Student: The target is a Cgi121-like subunit of the KEOPS complex from Thermococci: MKIVRIERNEEEICIAKIHISDPESLLEILDETMQAVSVECWEEVAFATLLALRAFKNGRAKAKTVKGEILIRLAGTPQIRDAIAKVGARRGKNYLVAFGKGACEKLKDVIQKLKLDTVPISNCAEEELKKRFEEMALVEAK

The starting design is a 66-residue minibinder: SEAQKAAERAESQKRIKQRTLAIVRETAPGSQLPEALAEAKEAVKEINKIKNEFLTGELGARIKIQ

This is the structural model for those sequences.
Amino acid sequence: MKIVRIERNEEEICIAKIHISDPESLLEILDETMQAVSVECWEEVAFATLLALRAFKNGRAKAKTVKGEILIRLAGTPQIRDAIAKVGARRGKNYLVAFGKGACEKLKDVIQKLKLDTVPISNCAEEELKKRFEEMALVEAK
Amino acid sequence: SEAQKAAERAESQKRIKQRTLAIVRETAPGSQLPEALAEAKEAVKEINKIKNEFLTGELGARIKIQ
């Protein structure tokens, strides 16, 4: 199982790429410390999660939860319904992210208990990431 | 090249700042504009720091693929 683990300050972020058969059922099970998203590259998810956590720490979040703010940042829009439509979990390949203390243990536990199919993690070229990161950063002002 | 990557990162940081401040100028209430610009400048600085740590691998000392 390939997992990306990021540790920054006192928080842990863990990301896996999974195949989802039934996104609605999965989303009903995930708590507020986890999110599933339909984007290409793990770097997008990592950056959006870091921005979402910062937004909550600084009182600048536009969503009511960190898991919702991840969608807003990924989608480049402050409108949660548009963000869900653009990057929300879909049948097929998605990223599953967990954040906070014990994030990696929680991620592994959910994958094991729900028997989720893991797939190889995808990278993006730096040039593509810079364009994506710019759009995510702009949400700060929207 | 590493020099080209660094230049492109610097241009990206400038674009993020310019575009963010432009949005604030267009949308902030007039009496709140100086405060909104100051807050946006600080937010952009912090966001660009995170971006740079991520792209240069400085954050990546804590990135592990298993």

Where do they meet?

Tutor: The binder's first helix lies along target Glu126 to Lys142, forming salt bridges. Its second covers a hydrophobic patch around target Phe47, Leu50, Leu51 and Phe133, bordered by Arg54, Arg60 and Glu140. All the structures and outcomes we discuss are computed predictions, and none is measured.

Student: The first step mutates binder isoleucine 16 to tyrosine. The isoleucine rests against target Glu134 and Ala137. What happens?

Tutor: It ranks far lower, so the starting design remains the template, our best so far. The mutant cannot be placed reliably on the target. Perhaps the ring is too bulky for the space between the helices.

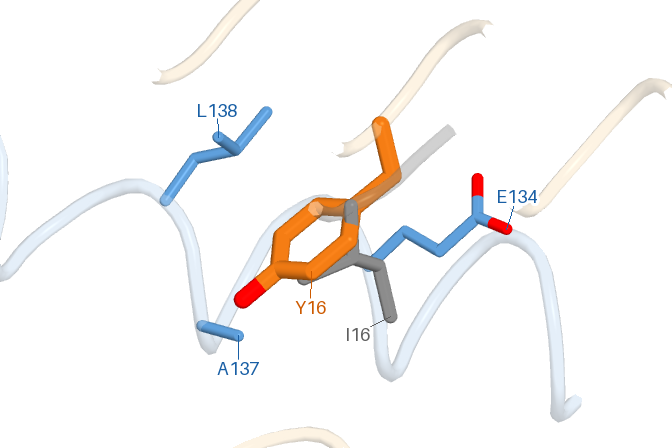
Isoleucine 16 to tyrosine near target Glu134, Ala137 and Leu138, with the old side chain gray, the new orange and target residues blue. Only one of the repeated predictions is pictured each time, with dashes for its possible hydrogen bonds; the description keeps to bonds found in a majority of the models.

Student: And phenylalanine 54 to isoleucine, in the second helix? The ring touches target Trp42, Glu43, Ala46 and Phe133.

Tutor: This is a far better predicted binder and becomes the template. Ile54 trades target Trp42 for Phe47 and keeps the rest. Binder Ile47 also reaches Phe47, although some packing against target Glu134 and Glu140 goes. The smaller side chain probably lets the helix settle onto the hydrophobic patch.

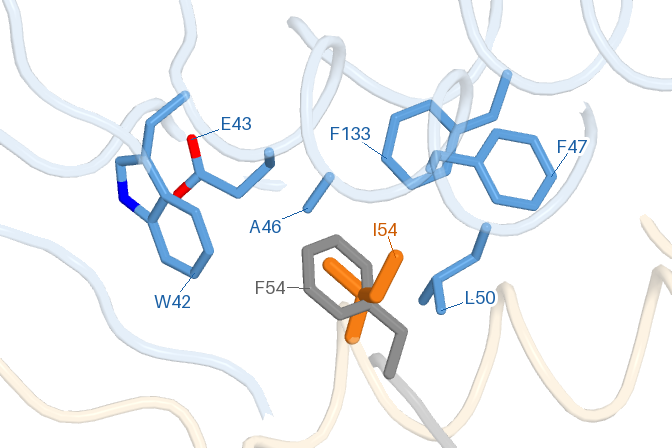
Phenylalanine 54 to isoleucine among target Trp42, Glu43, Ala46, Phe47 and Phe133.

Student: Next come arginine 9 to proline, leucine 59 to phenylalanine and isoleucine 65 to valine. Arg9 pairs with target Glu126; Leu59, in a loop, touches target Ile6 and Arg8; Ile65, in the terminal strand, touches target Lys2.

Tutor: Together they score below the template. Pro9 loses the salt bridge, Phe59 exchanges target Arg8 for Leu50, and Val65 keeps its contact. Proline may disturb the first helix, but its effect isn't isolated.

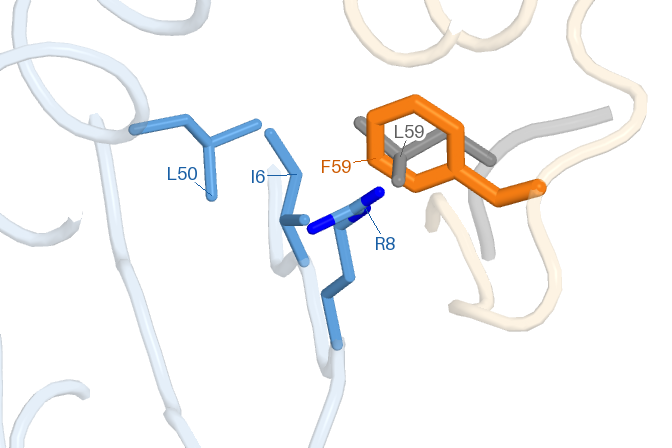
Leucine 59 to phenylalanine beside target Ile6, Arg8 and Leu50.

Student: What if leucine 59 to phenylalanine comes with alanine 43 to arginine and isoleucine 65 to proline? Ala43, in the second helix, only grazes target Arg54 and Glu140.

Tutor: That ranks lower too. Arg43 pairs with target Glu140 but approaches the positive Arg60, and binder Glu46 loses its salt bridge to target Arg54. Phe59 adds target Leu50, while Pro65 leaves target Lys2. Repulsion, a distorted strand or the phenylalanine could each contribute.

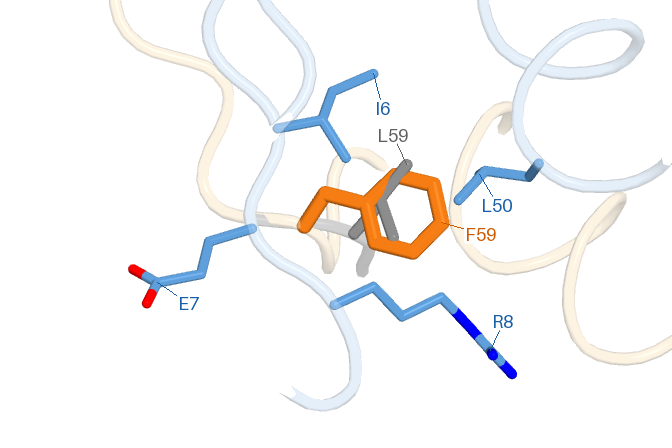
Leucine 59 to phenylalanine with target Ile6, Glu7, Arg8 and Leu50.

Student: How about glutamine 66 to arginine? It lies against target Met1, their backbones hydrogen-bonded.

Tutor: The ranking is essentially unchanged, so the template stays. Arg66 keeps both interactions, plausibly because backbone pairing depends little on this side chain.

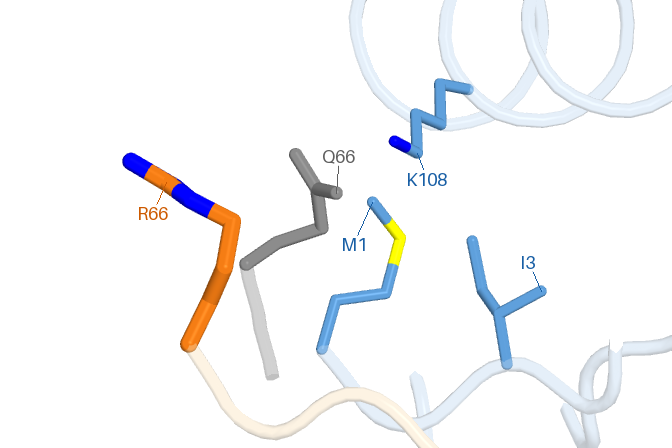
Glutamine 66 to arginine near target Met1, Ile3 and Lys108.

Student: And isoleucine 63 to threonine, where the strand touches target Lys2?

Tutor: It scores about level. Thr63 keeps that contact, and binder Leu59 gains target Leu50. Threonine is also beta-branched and suits strands, which may be enough here.

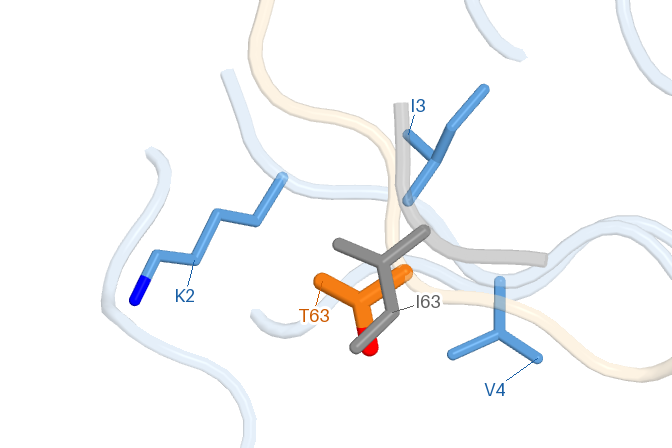
Isoleucine 63 to threonine beside target Lys2, Ile3 and Val4.

Student: The next step combines alanine 36 to lysine, lysine 51 to methionine and lysine 64 to leucine. In the second helix, Ala36 has no lasting target contact and Lys51 lies against target Phe47 and Phe133. Lys64 pairs its backbone with target Ile3.

Tutor: This ranks higher, and all three mutations enter the template. Lys36 still has no steady partner, Met51 keeps both rings, and Leu64 keeps the pairing while adding contact with target Arg5. Binder Ala43 and Ile47 regain target Glu140. Methionine probably suits the aromatic patch better than a charge does, and leucine may relieve repulsion near Arg5, but the credit can't be divided.

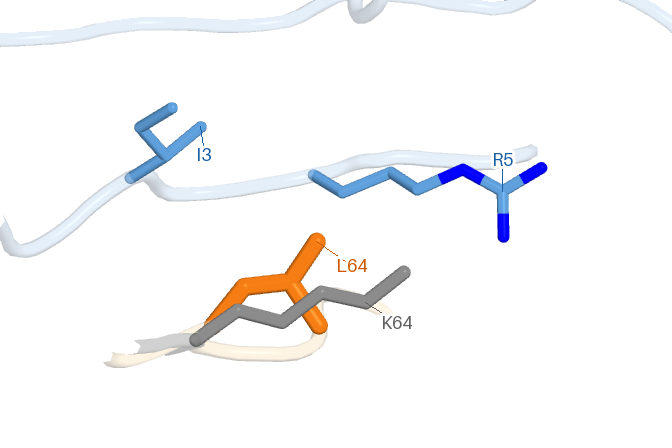
Lysine 64 to leucine beside target Ile3 and Arg5.

Student: Now isoleucine 47 to arginine, leucine 55 to isoleucine and isoleucine 63 to aspartate? Ile47 touches target Phe47, Leu51, Ala137 and Glu140; Leu55, further along the second helix, touches target Glu126, Leu129, Lys130 and Phe133; Ile63 touches target Lys2.

Tutor: The result is a far poorer predicted binder. Arg47 forms a salt bridge with target Glu140 and a hydrogen bond to Ala137's backbone, but loses Phe47. Ile55 loses target Lys130, and Asp63 leaves target Lys2. The new polar bonds apparently don't repay the lost packing, though any of these mutations could be responsible.

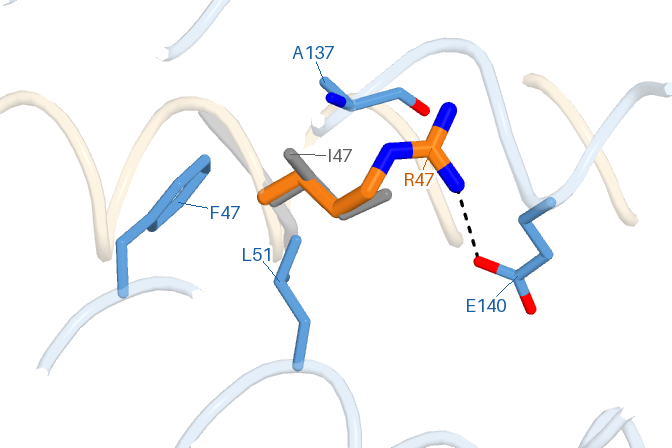
Isoleucine 47 to arginine among target Phe47, Leu51, Ala137 and Glu140.

Student: What about serine 12 to histidine, arginine 62 to threonine and isoleucine 63 to glutamine? Ser12, in the first helix, touches target Lys130. Arg62 pairs backbones with target Arg5, bringing like charges close, and Ile63 meets target Lys2.

Tutor: They roughly tie with the template. His12 hydrogen-bonds to target Glu134 and Lys130's backbone, Thr62 keeps the pairing without the repulsion, and Gln63 only brushes the target strand. Binder Glu8 loses its salt bridge to Lys130, so gains and losses may cancel.

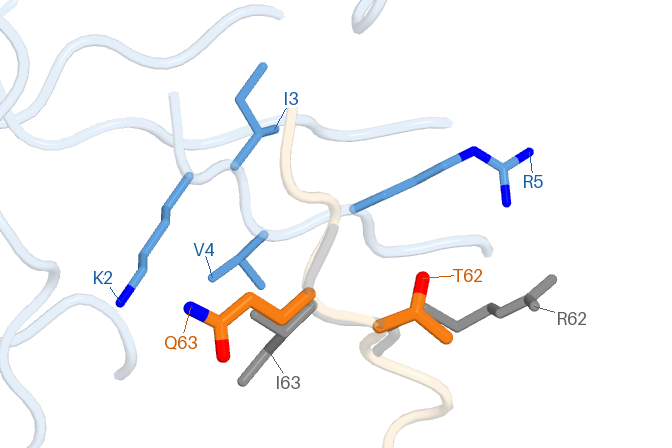
Arginine 62 to threonine and isoleucine 63 to glutamine along target Lys2 to Arg5.

Student: And arginine 9 to methionine, isoleucine 50 to glutamine and arginine 62 to asparagine? The arginines meet target Glu126 and Arg5 respectively, while Ile50, in the second helix, contacts target Arg8, Phe47 and Leu50.

Tutor: This scores far below the template, with no dependable arrangement from which to read contacts. I suspect the polar Gln50 on the hydrophobic patch, but removing Arg9's charge or introducing Asn62 may also matter.

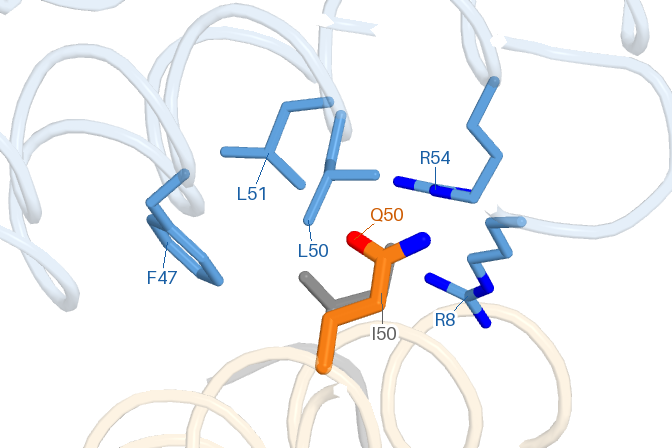
Isoleucine 50 to glutamine near target Arg8, Phe47, Leu50 and Leu51.

Student: What does alanine 43 to aspartate do alone? The alanine now sits against target Glu140.

Tutor: It ranks lower. Asp43 gains salt bridges to target Arg54 and Arg60 but lies near the negative Glu140, and the first helix loses contacts with target Glu134. With both charges nearby, either aspartate or arginine meets a like charge, so small, neutral alanine may fit more easily.

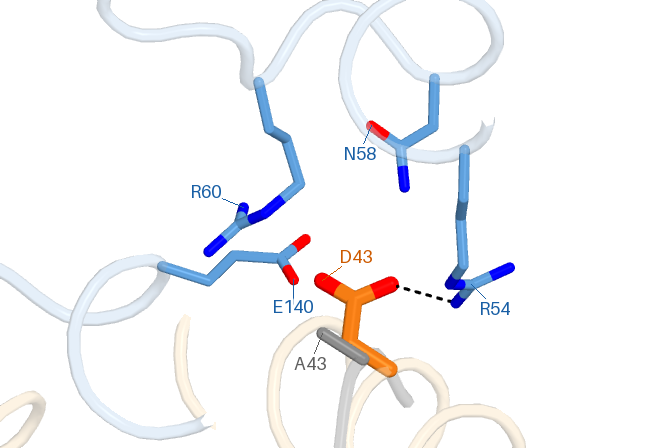
Alanine 43 to aspartate among target Arg54, Asn58, Arg60 and Glu140.

Student: And arginine 62 to lysine, opposite target Arg5?

Tutor: There is no clear change in rank. Lys62 keeps the backbone bond and avoids the close approach of charges, suggesting that this repulsion costs little.

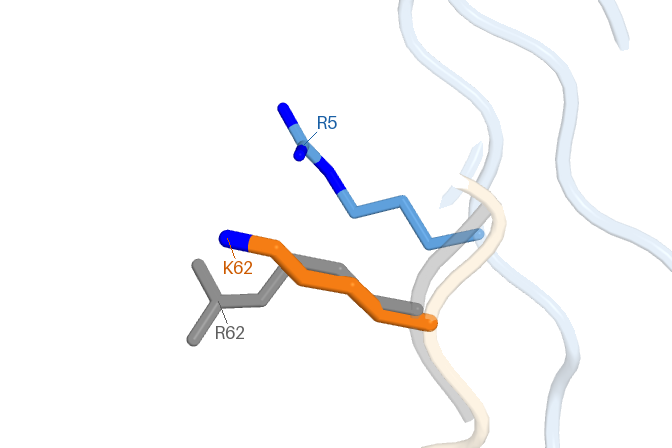
Arginine 62 to lysine opposite target Arg5.

Student: Next are isoleucine 47 to leucine, arginine 62 to leucine and leucine 64 to tyrosine. Ile47 touches target Phe47, Leu51, Ala137 and Glu140; the others pair with target Arg5 and Ile3.

Tutor: The design ranks alongside the template. Leu47 retains only target Leu51 and Ala137. The strand shifts register: binder Ala61 and Ile63 take over the pairing, Leu62 makes glancing contacts, and Tyr64 reaches target Met1. The alternative pairing seems to serve equally well.

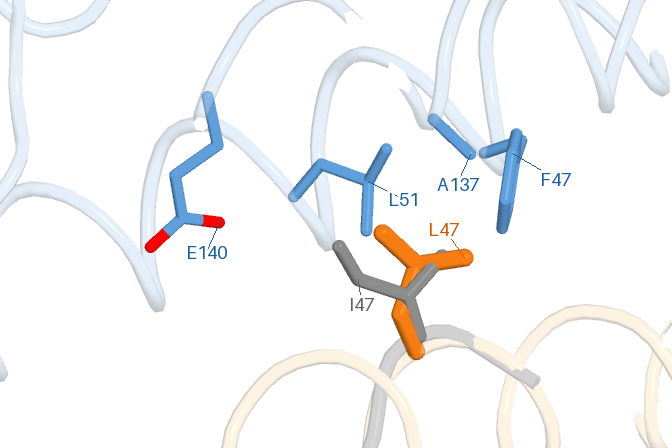
Isoleucine 47 to leucine among target Phe47, Leu51, Ala137 and Glu140.

Student: How about glutamate 46 to glutamine? That second-helix residue has a salt bridge with target Arg54.

Tutor: It is a comparable predicted binder. Gln46 still leans on Arg54 without the charge pairing, so that bridge probably adds little.

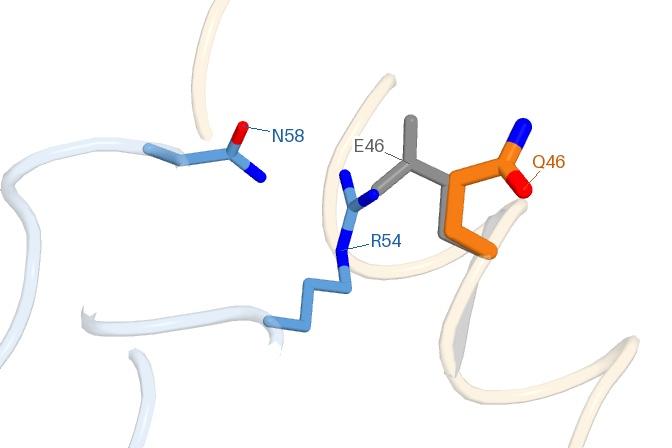
Glutamate 46 to glutamine beside target Arg54 and Asn58.

Student: And lysine 14 to glutamate, alanine 22 to lysine and isoleucine 65 to valine? The two first-helix residues have no consistent target partner, and Ile65 touches target Lys2.

Tutor: The rank hardly moves. Glu14 and Lys22 find no steady partner either, and Val65 keeps its contact, so the interface presumably sees little difference.

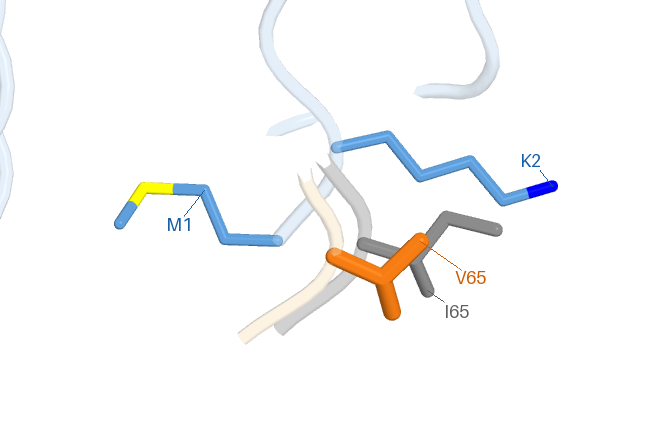
Isoleucine 65 to valine near target Met1 and Lys2.

Student: What about arginine 62 to glutamine, isoleucine 63 to histidine and leucine 64 to arginine? Their main target partners are Arg5, Lys2 and Ile3 respectively.

Tutor: They score about even with the template. The strand slides again, pairing binder Ala61, His63 and Ile65 with target Arg5, Ile3 and Met1, while Gln62 and Arg64 only skim the surface. Backbone pairing appears to matter more than the exact register.

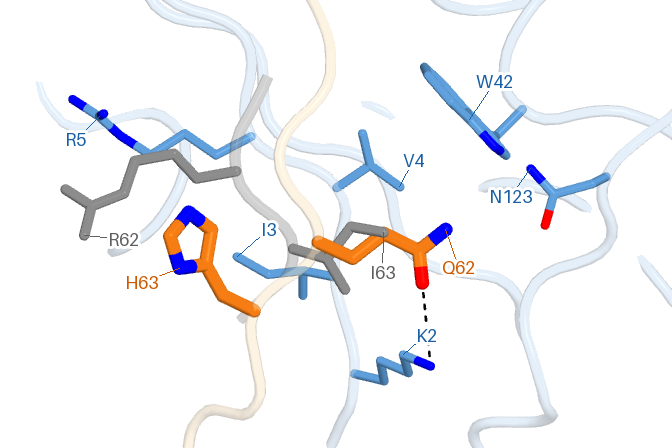
Arginine 62 to glutamine and isoleucine 63 to histidine near target Lys2 to Arg5, with the old binder overlaid on the new pose.

Student: And isoleucine 16 to valine, against target Glu134 and Ala137?

Tutor: It ranks much the same. Val16 keeps both contacts, though binder Arg19 loses its bridge to Glu134. Taken with tyrosine, this suggests a site with limited room.

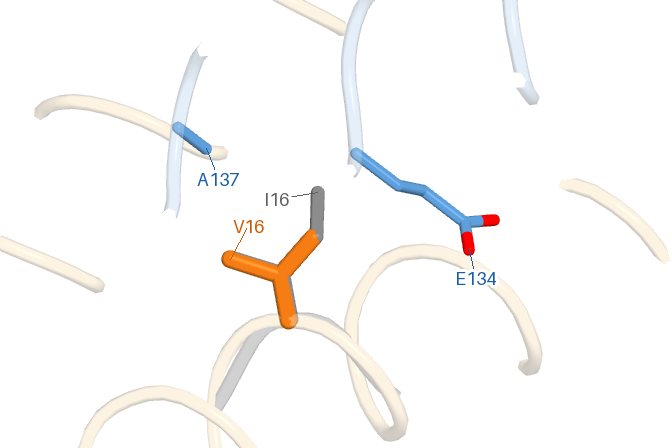
Isoleucine 16 to valine beside target Glu134 and Ala137.

Student: What about threonine 20 to serine? This first-helix residue just brushes target Leu138 and Ala141.

Tutor: It scores neither clearly above nor below the template. Ser20 touches them just as lightly, so the missing methyl group likely matters little.

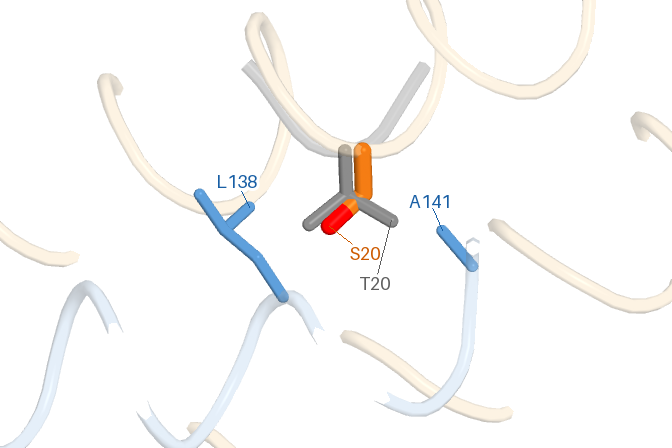
Threonine 20 to serine near target Leu138 and Ala141.

Student: Which design is best overall?

Tutor: The template from step seven, carrying Lys36, Met51, Ile54 and Leu64, is a far better predicted binder than the start: SEAQKAAERAESQKRIKQRTLAIVRETAPGSQLPEKLAEAKEAVKEINKIMNEILTGELGARILIQ

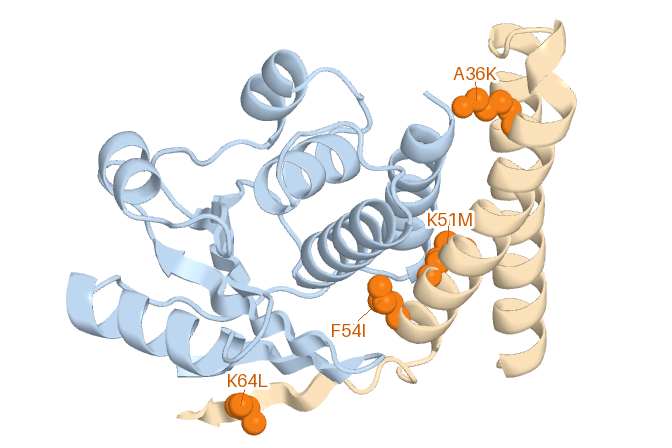
The final complex, with the target pale blue, the binder pale orange and side chains that differ from the start as orange spheres.

Student: So what does this target want from a binder?

Tutor: The predictions favor medium-sized hydrophobic side chains at binder positions 47, 50, 51, 54 and 55, covering the patch around target Phe47 and Phe133. Isoleucine over phenylalanine at 54 is the one gain traced to a single mutation. On the first helix they favor isoleucine or valine at 16, amid charged residues that complement target Glu126, Lys130, Glu134 and Glu135. Alanine suits position 43, and the terminal strand accepts varied side chains while its backbone pairs with target Met1, Ile3 and Arg5.

They disfavor tyrosine at 16 and aspartate at 43. Binder Arg47, Gln50, Arg43, Phe59 and prolines at 9 or 65 are also suspect, though seen only in combinations. Overall, they favor preserving close hydrophobic packing over adding salt bridges.